Biochemist: The target is an HTH gntR-type domain-containing protein.

Target sequence: MSKLAAIPLYRQVIREVTTAVDAGEWGTDESLPSENDLAHRFGVSQGTVRKALDVLVADGVLYRRQGVGTFVSDASDFLAQAMFVPLSGYGGEKPKIEMLGCVRIHAGEQLAEILGLRRGAALWQVRRLLRVAGAVIGLEEMFLPEANFPNLEMRRIRELRGNLRELCWRDFGMRLKDGEIRYRAIPAASAEARLLQIEVHEPLLQLVRLARDFDGKAQVWSVAWFRSEQLAFQAPPERA

Starting minibinder: MEDLIDYTNDQMEELFDMYEDGADPKDVYEKYLEIKEELEESDHELALIMIDELEKFIENLMDMYAERWEEENQ

Structural biologist: All structures and outcomes here come from a structure prediction model's assessment of the interface, not from measurement.

Biochemist: What does asparagine in place of the binder's Gly22 do?

Structural biologist: It is predicted to be harmless. Neither residue at this loop position keeps in contact with the target. The starting design remains the reference, the best so far, on which each trial builds.

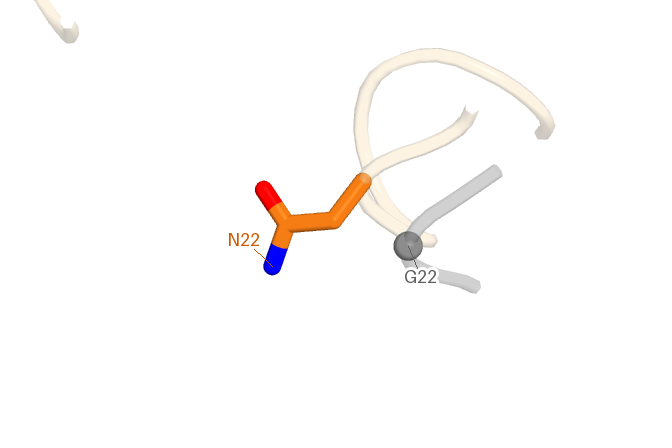
Asparagine in place of Gly22, with the old side chain gray and the new orange; target residues, blue in close-ups, are too distant to appear. Here and below, any dashes link polar atoms that lie close in one sampled model; some don't hold up in repeat predictions, and the text doesn't count them.

Biochemist: And proline in place of Glu13?

Structural biologist: That is predicted to be harmful. Glu13, in helix 1, forms salt bridges with the target's Arg155 and Arg158. The variant cannot be placed reliably; proline removes the charge and may distort the helix.

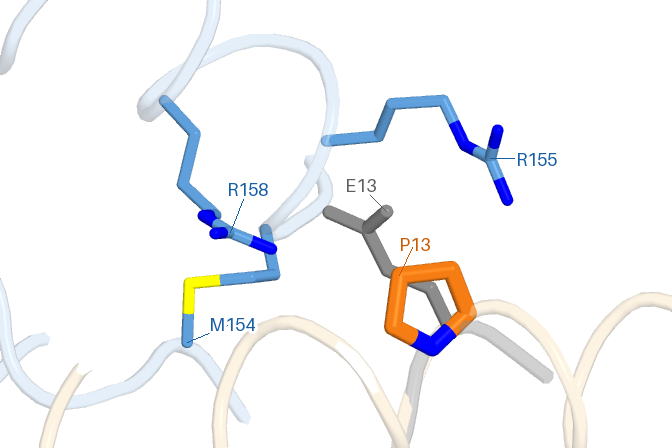
Proline in place of Glu13, laid onto the earlier pose beside target Met154, Arg155 and Arg158.

Biochemist: What about tyrosine in place of Asp3, with valine in place of Asn9?

Structural biologist: The design is far less likely to bind, by the model. Asp3 sits in a loop near the target's like-charged Glu98, while Asn9 in helix 1 rests against target Met154 and Arg158. No dependable pose emerges, and either substitution could be responsible.

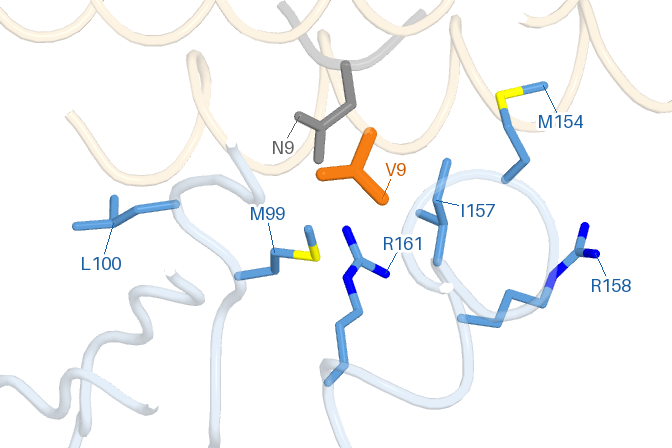
Valine in place of Asn9, near target Leu100, Met154 and Arg158.

Biochemist: Tryptophan in place of Leu46, and aspartate in place of Asn60?

Structural biologist: This helix 3 pair is predicted to be harmful. Leu46 touches target Leu129, and Asn60 hydrogen-bonds to the backbone of target Arg104. Extra bulk or a lost hydrogen-bond donor might matter, but the variant's placement is uncertain.

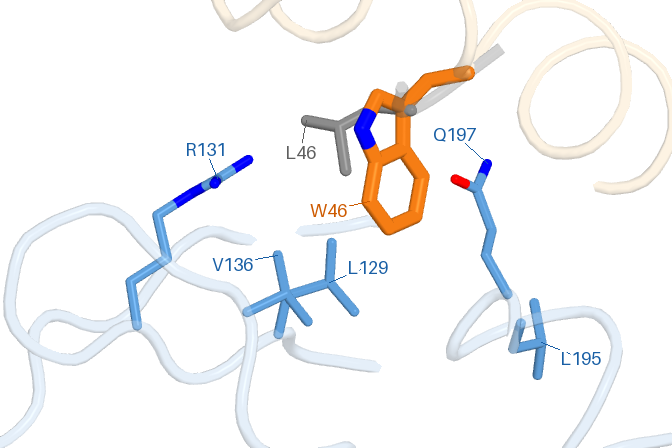
Tryptophan in place of Leu46, near target Leu129, Arg131 and Val136.

Biochemist: How does tyrosine in place of Glu13 fare?

Structural biologist: Binding is less likely, by the model, and the pose is unresolved. Like proline, tyrosine cannot make salt bridges with target Arg155 and Arg158, which suggests that the starting arrangement relies on them.

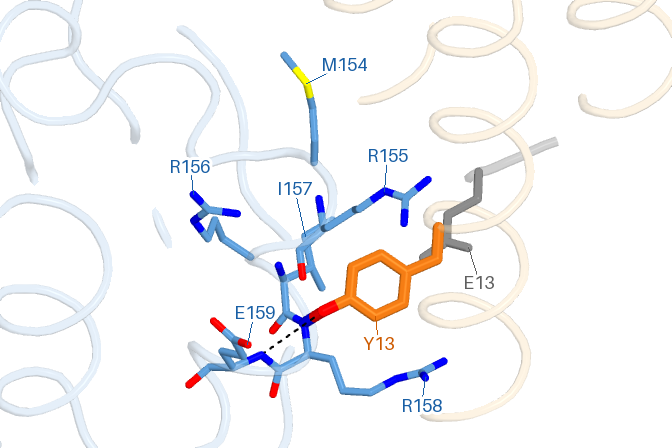
Tyrosine in place of Glu13, near target Arg155 and Arg158.

Biochemist: And serine in place of Glu13, with asparagine in place of Glu53?

Structural biologist: Together they are predicted to be very helpful, and this becomes the reference. In helix 3, Glu53 touches target Leu100 and forms a salt bridge with target Arg127; Asn53 simply lies against that arginine. The binder shifts, leaving Ser13 just grazing target Val103 and Arg104.

Binder positions 10, 13 and 17 lose their salt bridges to the target's Arg155 and Arg158 patch. Helix 1 now engages a strand: Asn9 hydrogen-bonds to the backbone of target Cys102, Met12 meets target Val103, and Phe16 meets target Arg104. That packing may explain the gain, though this trial cannot separate the substitutions.

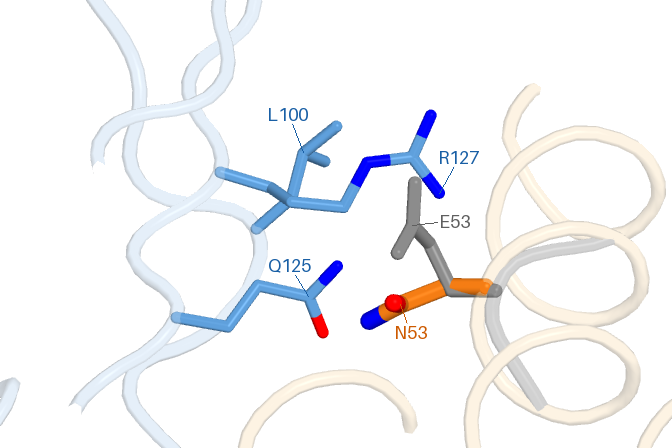
Asparagine in place of Glu53, with the old binder laid onto the new pose, near target Leu100, Gln125 and Arg127.

Biochemist: What happens with lysine in place of Ile5?

Structural biologist: It is predicted to be very harmful. Ile5, in helix 1, nestles against target Leu100 and Met154. Lysine instead forms a salt bridge with target Glu98, apparently poor compensation for the hydrophobic contact.

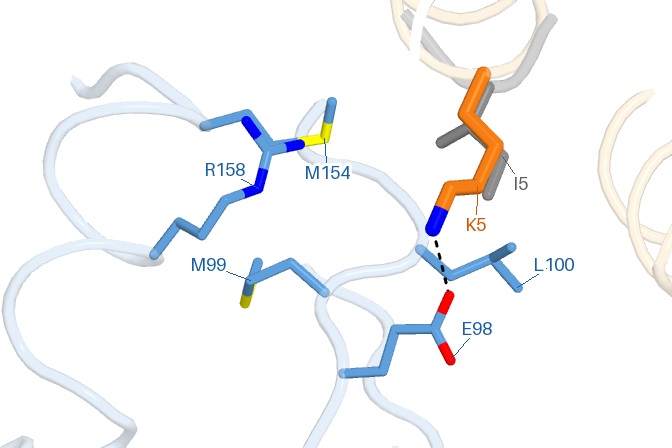
Lysine in place of Ile5, near target Glu98, Leu100 and Met154.

Biochemist: Aspartate in place of Asn9, plus glutamate in place of Leu46?

Structural biologist: By the model, that design is much less likely to bind. Asp9 keeps the backbone hydrogen bond to target Cys102. Glu46 still touches target Leu129 and gains a salt bridge with target Arg131, but approaches target Glu98. Repulsion or partial burial of either new charge could be the cost.

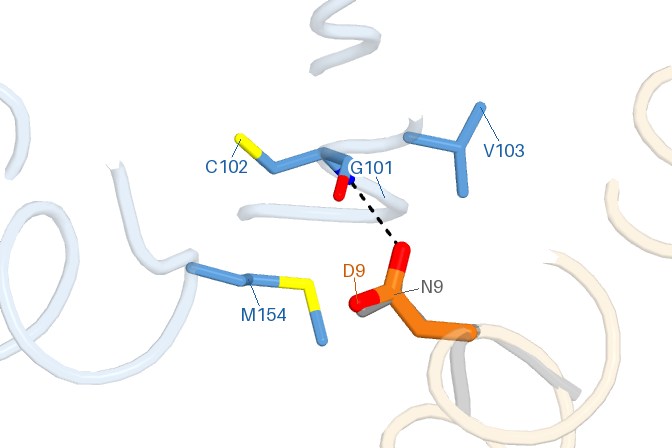
Aspartate in place of Asn9, near target Gly101, Cys102 and Met154.

Biochemist: What about leucine in place of Phe16, and valine in place of Ile49?

Structural biologist: The pair is predicted to be very harmful. Phe16 in helix 1 covers target Arg104, Ile105 and His106, whereas leucine only brushes target Glu153. In helix 3, valine keeps isoleucine's contact with target Leu195 but loses target Leu139. The binder moves, and Asn9 and Met12 lose their hold on the strand. The larger side chains may anchor the pose, though their separate shares are unknown.

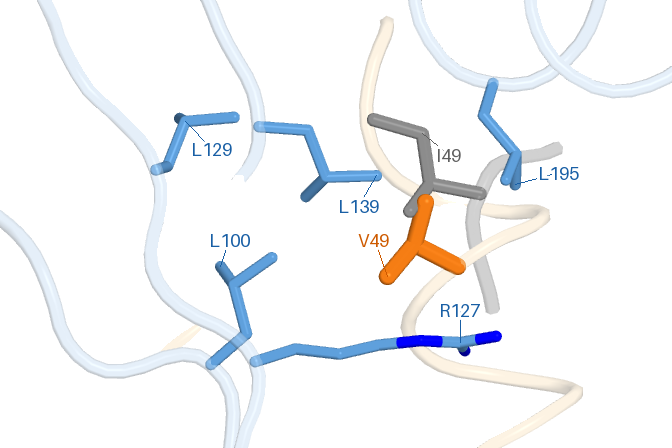
Valine in place of Ile49, near target Leu139 and Leu195.

Biochemist: Lysine in place of Glu34, with tyrosine in place of Phe57?

Structural biologist: These are predicted to be harmless, and the reference stands. Position 34, in helix 2, makes no lasting target contact. Tyr57, in helix 3, keeps phenylalanine's contacts with target Val103 and Ile105 and adds a hydrogen bond to the backbone of target Arg104, without evident benefit.

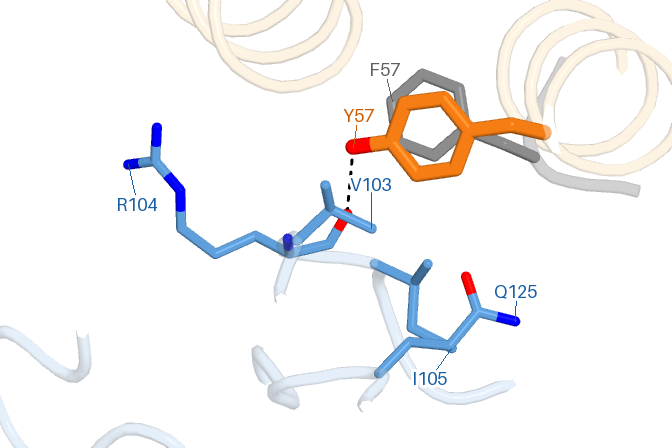
Tyrosine in place of Phe57, near target Val103, Arg104 and Ile105.

Biochemist: And tyrosine in place of Ile49?

Structural biologist: That is predicted to be helpful and joins the reference. Tyrosine keeps the contacts with target Leu139 and Leu195, reaches target Leu100 and Leu129, and hydrogen-bonds to the Leu195 backbone. Its ring probably fills this hydrophobic patch better. Elsewhere, binder Ser13 hydrogen-bonds to target Arg104 and binder Leu48 meets target Leu195, while binder Leu46 leaves target Leu129.

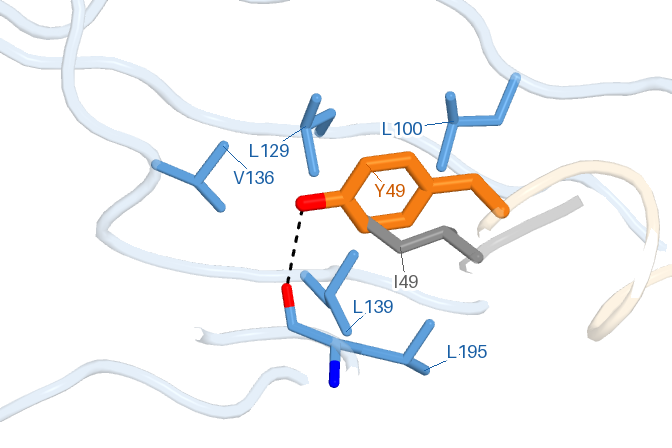
Tyrosine in place of Ile49, near target Leu100, Leu129, Leu139 and Leu195.

Biochemist: What does glutamate in place of Ser13 do?

Structural biologist: Binding is about as likely, by the model, so serine stays. Serine's hydrogen bond to target Arg104 gives way to a salt bridge and a backbone hydrogen bond with that residue. Since the original glutamate is tolerated, the earlier paired gain may owe more to Asn53.

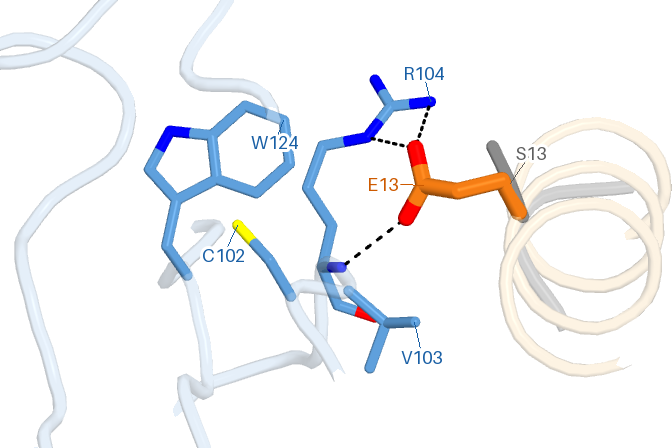
Glutamate in place of Ser13, near target Val103 and Arg104.

Biochemist: Histidine in place of Tyr49?

Structural biologist: It is predicted to be very harmful, and no trustworthy pose results. Histidine's smaller, more polar ring probably suits the target's leucines poorly.

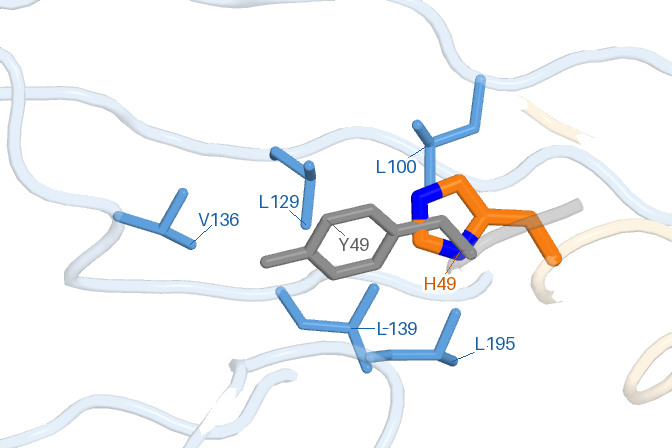
Histidine in place of Tyr49, near target Leu100, Leu129 and Leu195.

Biochemist: How about arginine in place of Leu48?

Structural biologist: The design becomes far less likely to bind, by the model. Leu48, in helix 3, leans on target Leu195. The variant's position is uncertain, but arginine may spoil that contact and repel the nearby target Arg194.

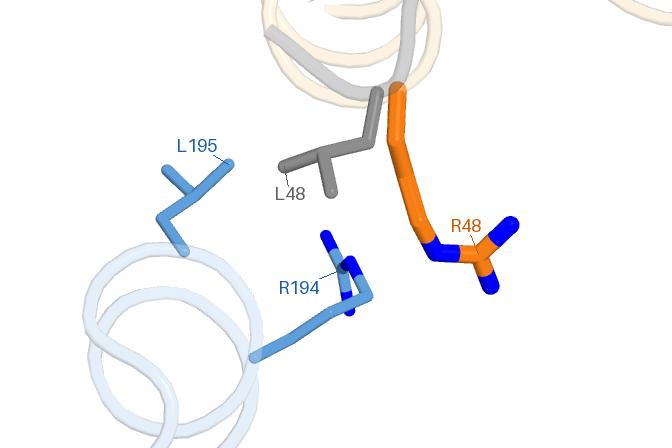
Arginine in place of Leu48, laid onto the earlier pose beside target Arg194 and Leu195.

Biochemist: And serine in place of Tyr49?

Structural biologist: This substitution is predicted to be very harmful, with no settled pose. Serine has a hydroxyl but is presumably too short and polar to cover the leucine patch as tyrosine does.

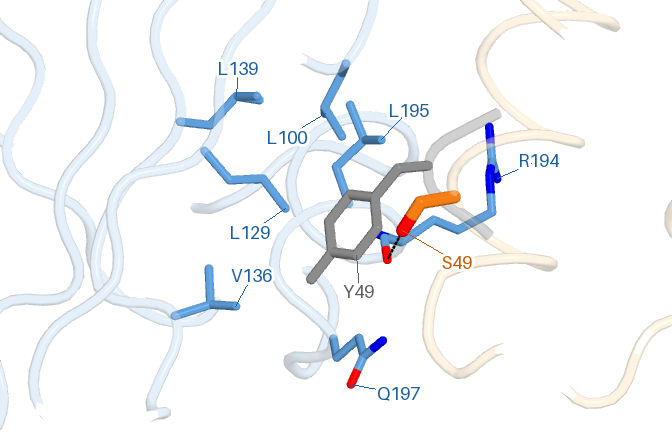
Serine in place of Tyr49, near target Leu100, Leu129 and Leu195.

Biochemist: What about tryptophan in place of Asn53?

Structural biologist: Binding is more likely, by the model, and this becomes the reference. Asn53 hydrogen-bonds to target Arg127 and the backbone of target Leu100. Tryptophan instead spreads over the target's Leu100, Gly101, Val103, Gln125 and Arg127, hydrogen-bonding to Gln125. Its broad ring seems to suit this sheet surface, where glycine leaves room. Binder Met64 also reaches target Gly120.

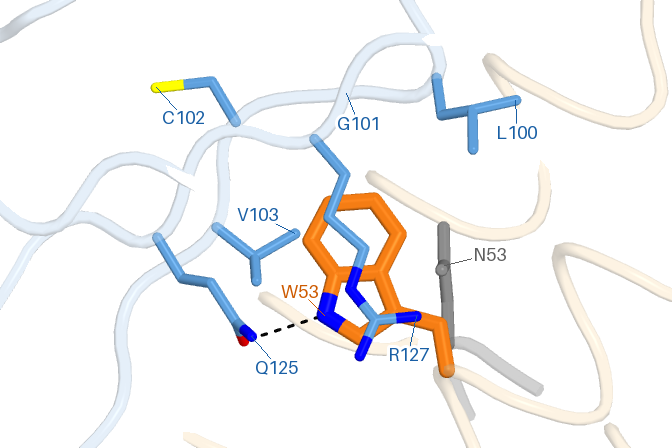
Tryptophan in place of Asn53, near target Gly101, Val103, Gln125 and Arg127.

Biochemist: Arginine in place of Phe16?

Structural biologist: That is predicted to be very harmful. Arginine loses the ring's contacts with target Ile105 and His106 and lies against target Arg104, where repulsion is likely. Binder Asp17 also loses its salt bridge to that arginine, and binder Glu20 its hydrogen bond to target His106.

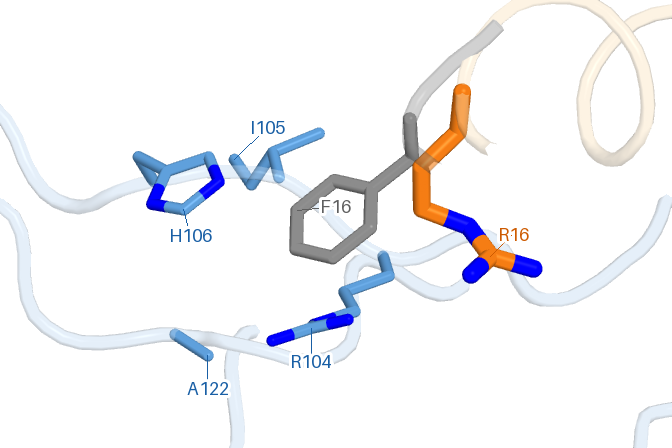
Arginine in place of Phe16, near target Arg104, Ile105 and His106.

Biochemist: Phenylalanine in place of Tyr49, with tryptophan in place of Glu67?

Structural biologist: The pair is predicted to be harmless, leaving the reference unchanged. Phe49 retains target Leu129, Val136 and Leu195 but loses target Leu100 and the backbone hydrogen bond, while binder Leu46 regains target Leu129. In helix 3, Trp67 rests on target Arg119, replacing a salt bridge. Tyrosine's hydroxyl looks dispensable, unless the substitutions offset each other.

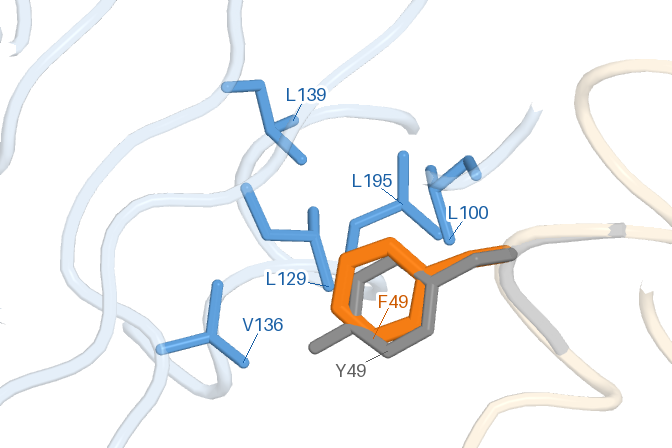
Phenylalanine in place of Tyr49, near target Leu129, Val136 and Leu195.

Biochemist: Which design is best overall?

Structural biologist: The one carrying Ser13, Tyr49 and Trp53. It has a confidently predicted interface and, by the model, is far more likely to bind than the start.

Its sequence: MEDLIDYTNDQMSELFDMYEDGADPKDVYEKYLEIKEELEESDHELALYMIDWLEKFIENLMDMYAERWEEENQ

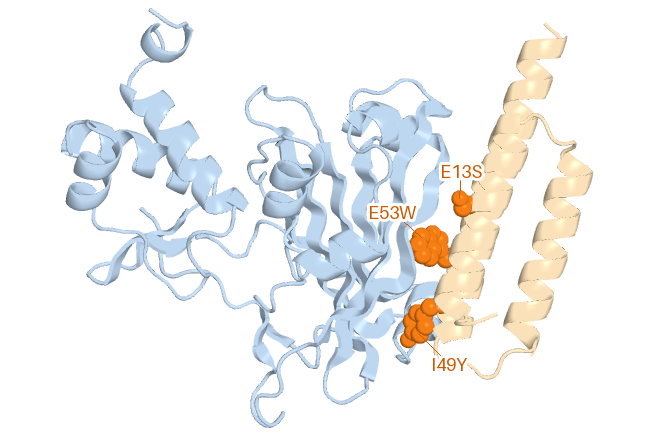
The final complex, with the target pale blue, the binder pale orange and the side chains that differ from the start as orange spheres.

Biochemist: So what does this target want from a binder?

Structural biologist: The predictions favor large hydrophobic rings over the target's strands and neighboring leucines: tryptophan at binder position 53, phenylalanine at 16, and tyrosine, or perhaps phenylalanine, at 49. Nonpolar Ile5 and Leu48 support them, against target Leu100 and Leu195 respectively. Around this core, binder Asn9 hydrogen-bonds to the target backbone, binder Asp17 pairs with target Arg104, and binder Asp52 with target Arg127 and Arg194. In this pose, position 13 accepts serine or glutamate.

The predictions disfavor positive charge at binder positions 5, 16 and 48, and smaller polar side chains at 49. They also suggest keeping hydrophobic contacts rather than trading them for a new salt bridge.